# Fitting a minibinder to an Rsd/AlgQ family anti-sigma factor

The binder covers a helical face of an Rsd/AlgQ family anti-sigma factor from Cellvibrionales, where hydrophobic side chains lie among polar and acidic ones. It is a 65-residue minibinder that meets this surface with two helices.

Target sequence, possibly one domain of the protein: MGERADNKSMWKRLEGILGHWINQRKVLLSQYGELAIIKTFNSDNTLHGASVQEFCQSMVDYLSLVHFEVFEQVSQENIFSRAEYKQEAMDLMRGIQTTTDNLLDFNDKYLALDDLETLTSDLSLLGEELAQRFELEDEVIGLIRKSKVGEPQLIS

Starting binder: MKKLSKKDKEELREEFEEVYEEIKQYRALKKEGKLTPEQEEKLLEAYAELRELLRLYLKLFREEN

A model of the two together, with the target as the first chain:
């Protein structure tokens, strides 16, 4: 396979993945917002339970997209125009991993739907975690886009 | 040790692809209103498996990098 055909094909796939990433974030945030305005959760209310379940599933979809598709591409492909961009992205991805563990812990806690008493406070903390995560993700996206625009590497 | 880690990562990726294809099929049926109660249980089980695969994947990623 020619490296130039792979490079153009890689960027097309990567832009598609990035677009899907941002769309999935919008879905997740919309569902978060719908839960965040509920003042009192009731485990007997099937609409509350269904909304929590759908949010948890969207969260797993989002995490899977990021880690199995985006980060796999970033780690396996030579997409960065500069070595320092790659190192910076890898450092950011480690920080993102820590937030993923916390998001999965939230997911585990609310899968049973037996007790929603702590959900309001946990959602508040989760919102702070998501905001921090999205800042790190946006930095990774920025490094990827800098590499696509690509300054000549060999000047320095 | 490193060879076993790479083999584990490839197996994990294959399991992820199988589970995620199953999820996509069930989610499409759910969106069309065609998901049976039995299929909904399968969907919940698939998401539970996906969460476990995610935790294992992150562990391998961290050890590699």
């Amino acid at each position: 396979m020619g490296e130039r055909a792979d490079n153009k094909s890689m960027w097309k796939r990567l832009e598609g993945i990035l677009g899907h990433w941002i769309n999935q974030r919008k879905v997740l945030l919309s569902q978060y917002g719908e839960l965040a305005i509920i003042k009192t959760f009731n485990s007997d209310n099937t609409l509350h339970g269904a909304s929590v379940q759908e949010f948890c599933q969207s969260m797993v979809d989002y995490l899977s997209l990021v880690h199995f598709e985006v980060f796999e591409q970033v780690s396996q492909e030579n997409i960065f125009s500069r070595a320092e961009y790659k190192q910076e992205a890898m450092d950011l991805m480690r920080g993102i991993q820590t937030t993923t563990d916390n998001l999965l812990d939230f997911n585990d806690k609310y899968l049973a739907l037996d007790d929603l008493e702590t959900l309001t406070s946990d959602l508040s903390l989760l919102g702070e975690e998501l905001a921090q995560r999205f800042e790190l993700e946006d930095e990774v996206i920025g490094l990827i886009r800098k590499s696509k625009v690509g300054e000549p590497q060999l000047i320095s | 040790m490193k060879k076993l880690s790479k083999k584990d990562k490839e197996e994990l990726r294959e399991e992820f692809e199988e589970v995620y294809e199953e999820i996509k099929q069930y989610r499409a049926l759910k969106k069309e209103g065609k998901l049976t109660p039995e299929q909904e249980e399968k969907l919940l089980e698939a998401y539970a498996e996906l969460r476990e695969l995610l935790r294992l994947y992150l562990k391998l990623f961290r050890e590699e990098n």

At the start, the binder's second helix lies across target V60, L63, H67, F68 and L104 and reaches M90 and M93. Its first helix touches target F68 and pairs with E54 and D61.

All structures and outcomes here are computed, not measured, with each effect judged by comparing how predicted interfaces score. Each variant makes replacements in the best design so far and is compared with it.

## 1. R27K + L50F

R27K + L50F is far inferior to the starting design by the score. Originally, binder R27 forms salt bridges with target E54 and D61, and binder L50 rests against target V60. The variant cannot be placed reliably on the target, so its contacts are unknown. Lysine's shorter reach or phenylalanine's bulk could be responsible.

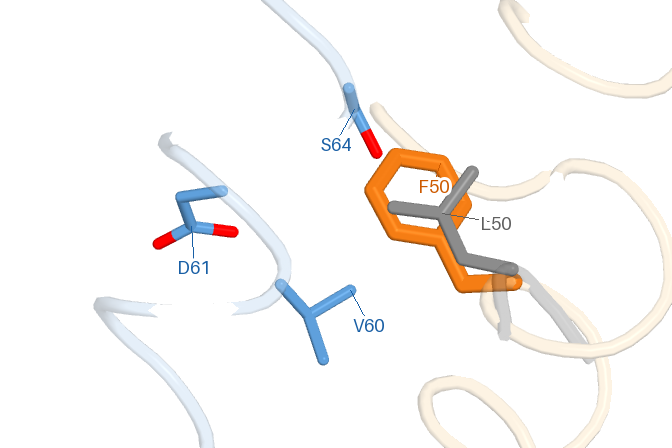
L50F is shown near target V60, D61 and S64, with the old side chain gray, the new one orange and target residues blue. The close-ups each come from a single predicted structure, whose polar contacts are dashed; the discussion ignores those that don't recur across predictions.

## 2. F16Y + L54I

By the score, F16Y + L54I is far superior. Binder Y16 keeps the contact with target F68, leaves S64 and adds a hydrogen bond to E69. Binder I54 still meets target L63 and L104, but trades H67 and F68 for S64. Nearby, binder R13 gains a salt bridge to target E69.

The branched isoleucine may fit this hydrophobic patch better, though neither replacement is tested alone. Both carry forward into the new best design so far.

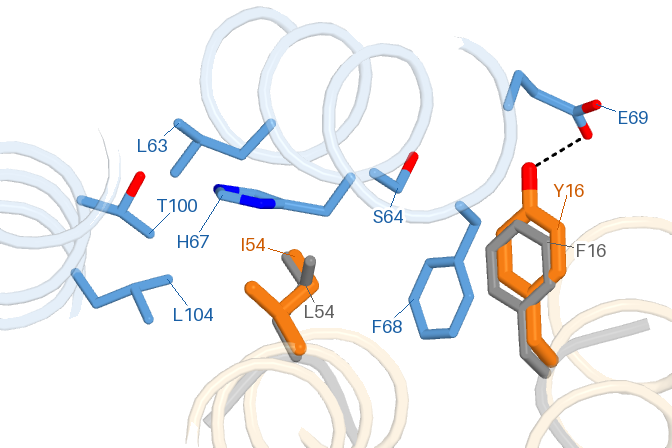
L54I and F16Y are shown with target L63, S64, H67, F68, E69 and L104.

## 3. K9R + F61W

K9R + F61W leaves the score about level. Binder K9 has no persistent target contact, whereas R9 pairs with target E72. Binder W61 keeps phenylalanine's contacts with target M90, M93 and Q97, adds F71 and R94, and hydrogen bonds to S75. The added contacts bring no clear gain, and the pair is set aside.

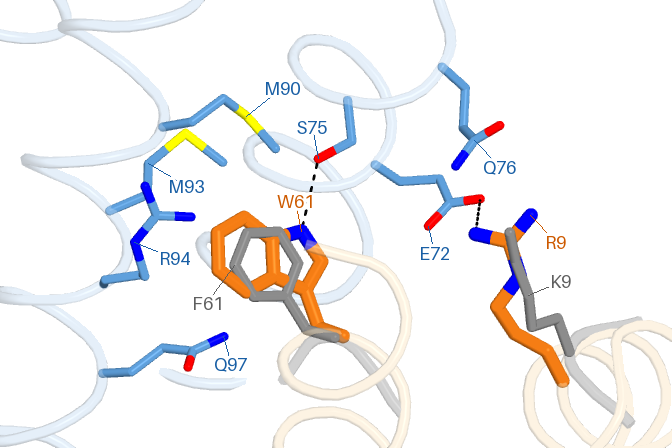
F61W and K9R are shown with target E72, S75, M90, M93, R94 and Q97.

## 4. L43A + L53I

The score rates L43A + L53I far inferior. Binder position 43 makes no lasting target contact in either form, and position 53 touches target F68 in both. Elsewhere, binder R13 and R27 lose salt bridges to target E69 and E54. The replaced residues' own contacts do not explain the drop; altered packing between the binder's helices might.

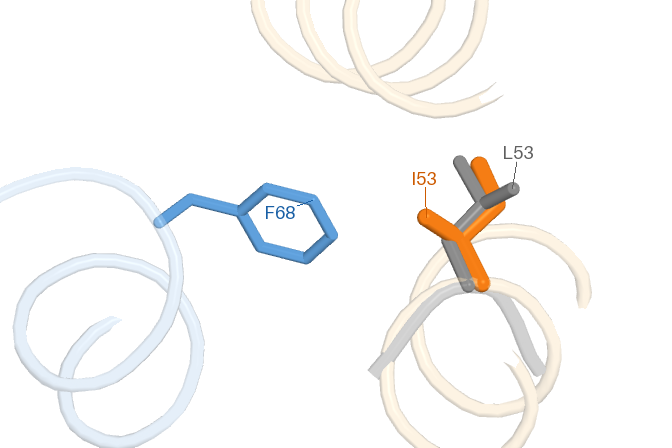
L53I is shown beside target F68.

## 5. Y16F + Y47R

Y16F + Y47R also proves far inferior, and the complex has no dependable predicted arrangement. Binder Y16 gives up the hydroxyl that bonds to target E69. Binder Y47 loses the ring that covers target Q57, V60 and D61, along with the hydroxyl that bonds to D61. Since the starting design docks with F16, Y47R is the likelier cause.

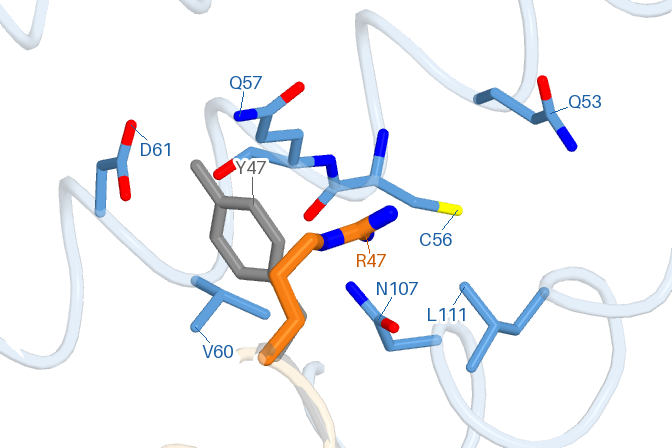
Y47R is shown with target Q57, V60, D61 and neighboring residues.

## 6. R13E + L58M

With R13E + L58M, the score is essentially unchanged. Binder R13 bonds to the target's F68 backbone and pairs with E69, while E13 instead puts a negative charge near target E72. Binder M58 retains leucine's contacts with target Q97 and T100, adding H67 and a backbone hydrogen bond to Q97. A loss and a gain may cancel, or both may matter little. Neither replacement is kept.

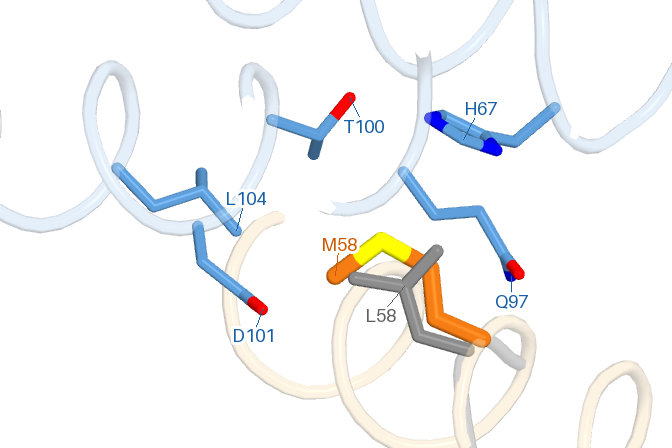
L58M is shown with target H67, Q97, T100, D101 and L104.

## 7. L44S + L53F

L44S + L53F is inferior by the score. Binder L44 only grazes target Q53 and Q57, and S44 grazes Q53 alone. Binder F53 meets target F68 as leucine does, while the salt bridge from binder R13 to target E69 disappears. Both variants that replace binder L53 fall behind, hinting that leucine suits the position, although each includes another replacement.

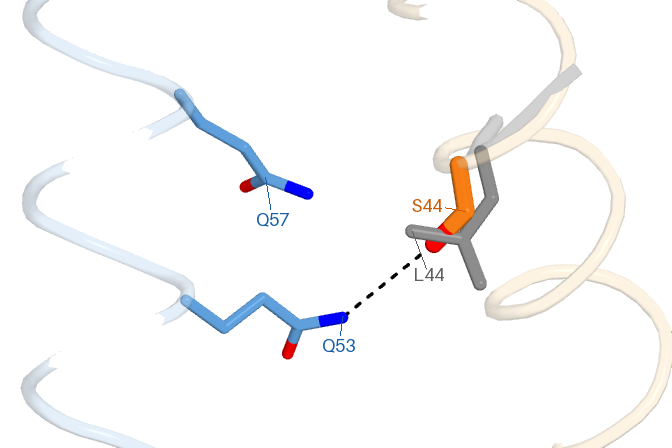
L44S is shown near target Q53 and Q57.

## 8. L58K + F61W

L58K + F61W comes out superior by the score. Binder K58 keeps the contact with target T100, exchanges Q97 for H67 and forms a salt bridge with D101. Lysine can lay its carbon chain along the surface while its charged tip reaches the acid. Binder W61 again extends to target F71 and R94 and bonds to S75.

Because F61W gives no gain alongside K9R, the benefit plausibly comes from K58 or from the combination. Both replacements join the best design so far.

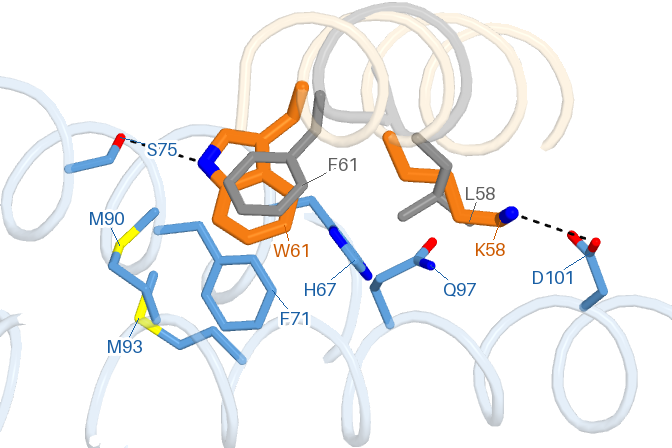
F61W and L58K are shown with target H67, F71, S75, M90, M93, Q97 and D101.

## 9. R13M + Y47A

The score finds R13M + Y47A inferior. Binder M13 touches target F68 but loses arginine's hydrogen bond to its backbone. Binder A47 abandons target Q57, V60 and D61 and merely brushes L111. Together with variant 5, this suggests that the site favors tyrosine, whose ring covers the valine while its hydroxyl bonds to the acid.

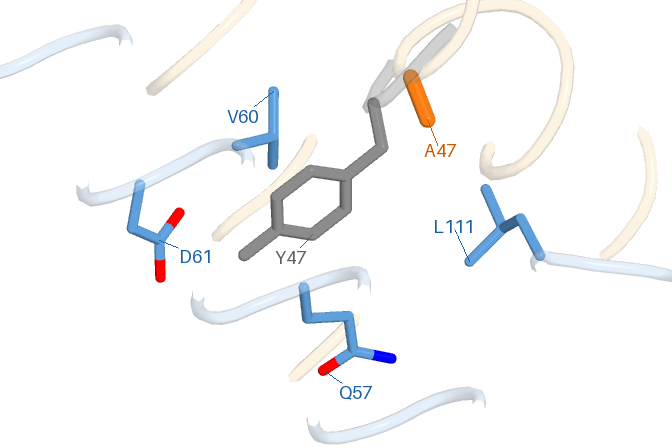
Y47A is shown with target Q57, V60, D61 and L111.

## 10. Y16W + R55N

Y16W + R55N is far inferior by the score. Binder W16 lies against target S64, F68 and E69 without tyrosine's hydrogen bond. Binder R55 leans on target L104 and forms salt bridges with D105 and D108, whereas the short, neutral N55 hardly reaches D101 and L104. Losing both charge pairs is a plausible cause, though tryptophan's bulk may contribute.

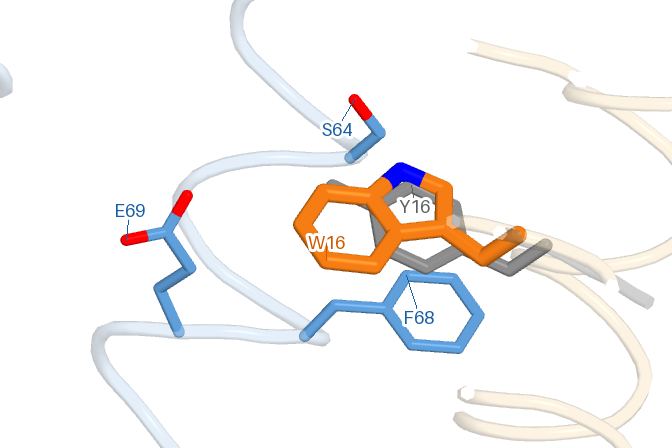
Y16W is shown with target S64, F68 and E69.

## 11. L50R + Y57R

For L50R + Y57R, the result is again far inferior. Binder R50 keeps target V60, leaves S64 and gains a salt bridge to D61. Binder R57 stays against target H67 and F68 but loses tyrosine's packing and hydrogen bond with E72. Binder Y47 also loses contact with target V60. Despite the acids nearby, one or both positions appear better served by uncharged side chains that pack closely.

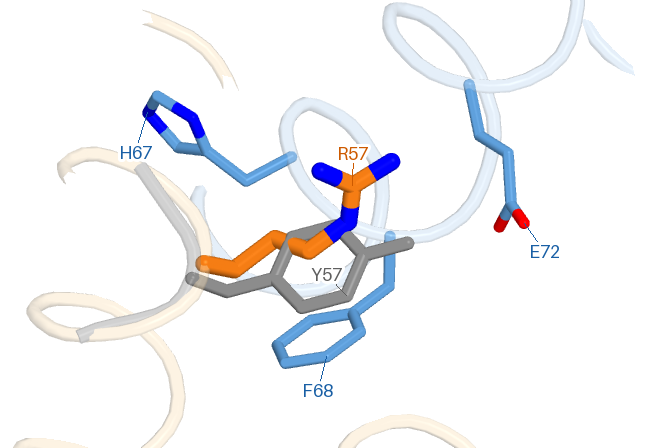
Y57R is shown with target H67, F68 and E72.

## 12. K9R + Y16E

K9R + Y16E scores about the same as the best design so far and is not adopted. In this background, binder K9 already pairs with target E72, and R9 does likewise. Binder E16 still touches target F68 but lacks the hydrogen bond to E69. That bond therefore seems dispensable, which points tentatively to L54I in variant 2 and R55N in variant 10.

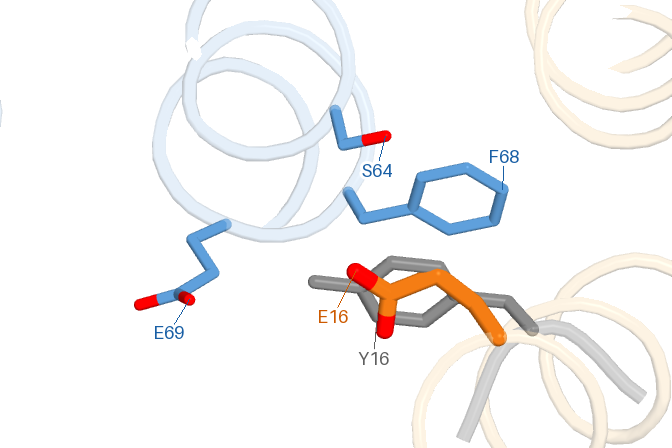
Y16E is shown with target S64, F68 and E69.

## 13. R13N + R62L

By the score, R13N + R62L is inferior. Binder N13 loses the hydrogen bond to the target's F68 backbone and only skims F68 and E72. Binder L62 keeps arginine's contact with target Q97 and adds R94. Meanwhile, binder Y57 stops packing against target E72, and binder K58 leaves H67. These indirect losses may matter, but cannot be assigned to either replacement.

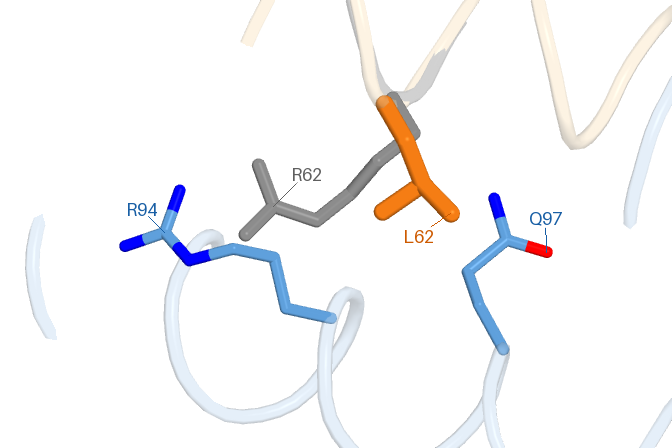
R62L is shown beside target R94 and Q97.

## 14. L4M + Y16E

L4M + Y16E makes no appreciable difference to the score and is not kept. Binder position 4 lies in a loop, without a stable target contact as either leucine or methionine. Binder E16 again touches target F68 without bonding to E69. This second level result supports the inference that position 16 does not require an aromatic ring.

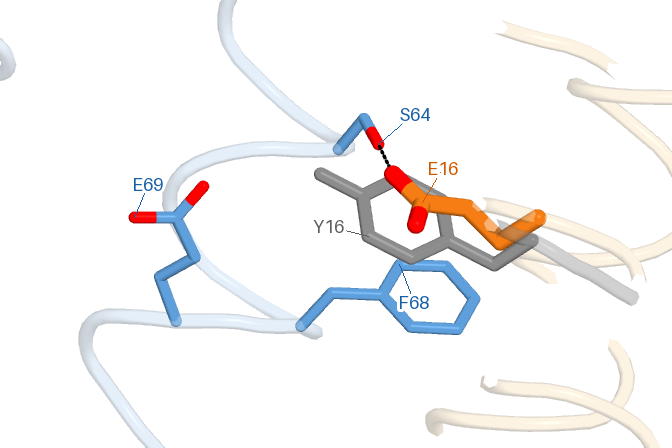
Y16E is shown near target S64, F68 and E69.

## 15. K9R + L56A

The score holds roughly steady with K9R + L56A, so the best design so far remains. Binder R9 preserves lysine's salt bridge to target E72, and position 56 has no consistent target contact before or after. None of the variants containing K9R moves the score clearly, suggesting that either basic residue serves.

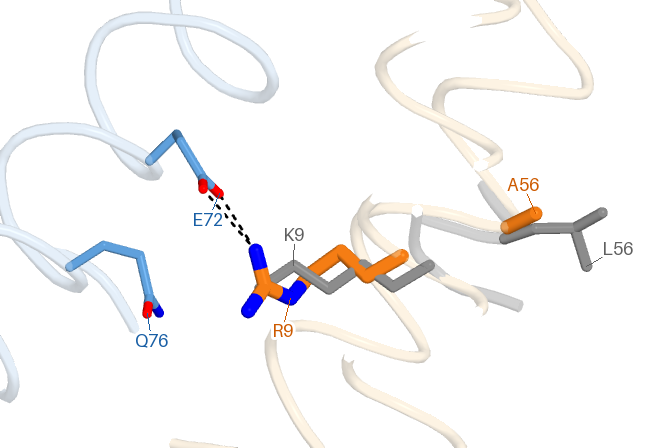
K9R and L56A are shown with target E72 and Q76.

## 16. R13H + I54F

R13H + I54F ranks far inferior by the score. Binder H13 loses the backbone hydrogen bond to target F68 and scarcely touches that residue. Binder F54 keeps target L63, S64, H67 and L104 and adds F68. However, binder Y47 loses its contact with target Q57 and its bond to D61, and binder L50 leaves S64. Since position 13 accepts glutamate in variant 6, the likelier explanation is that the large ring at 54 displaces its neighbors.

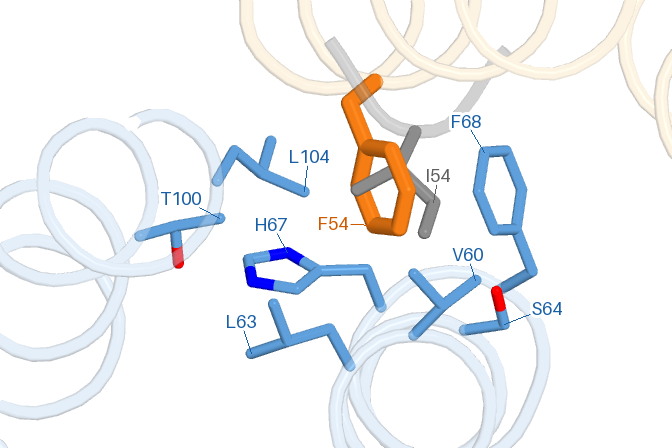
I54F is shown with target V60, L63, S64, H67, F68 and L104.

## The resulting design

The overall best is variant 8, which carries F16Y + L54I + L58K + F61W. It is far superior to the start by the score and has a confidently predicted interface, though whether it really binds is unknown.

Final binder: MKKLSKKDKEELREEYEEVYEEIKQYRALKKEGKLTPEQEEKLLEAYAELRELIRLYKKLWREEN

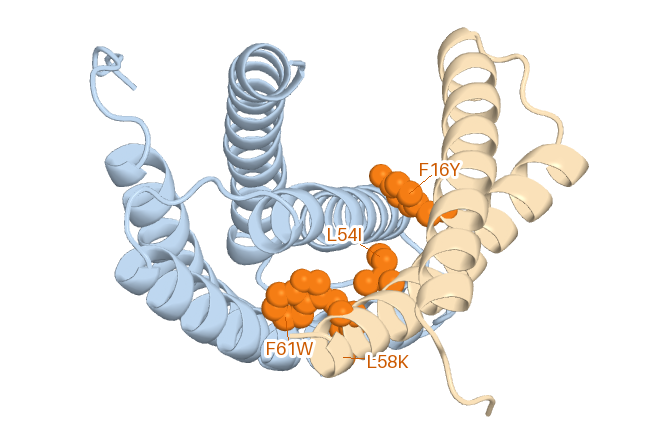
The final complex is shown with the target pale blue, the binder pale orange and the side chains that differ from the start as orange spheres.

## What this target wants from a binder

These preferences are inferred from paired replacements. The predictions favor a closely fitted, uncharged center on the binder's second helix: tyrosine at 47 over target V60 and D61, leucine at 50 against V60 and S64, isoleucine at 54 between L63 and L104, and tyrosine at 57 beside H67, F68 and E72.

Alongside that center, they favor long, positive side chains facing the target's acids. Binder R55 pairs with target D105 and D108, and binder K58 with D101. Binder R51, which is never varied, also pairs with D108. Together with K58, tryptophan at 61 suits the patch around target F71, M90 and M93.

Binder positions 4, 9, 16 and 56 appear more tolerant. The predictions argue against large rings at 50 or 54, arginine in the uncharged center, shortening 47 or 55, and disturbing L53. Added contacts are not enough on their own, as several variants gain some and still score no better.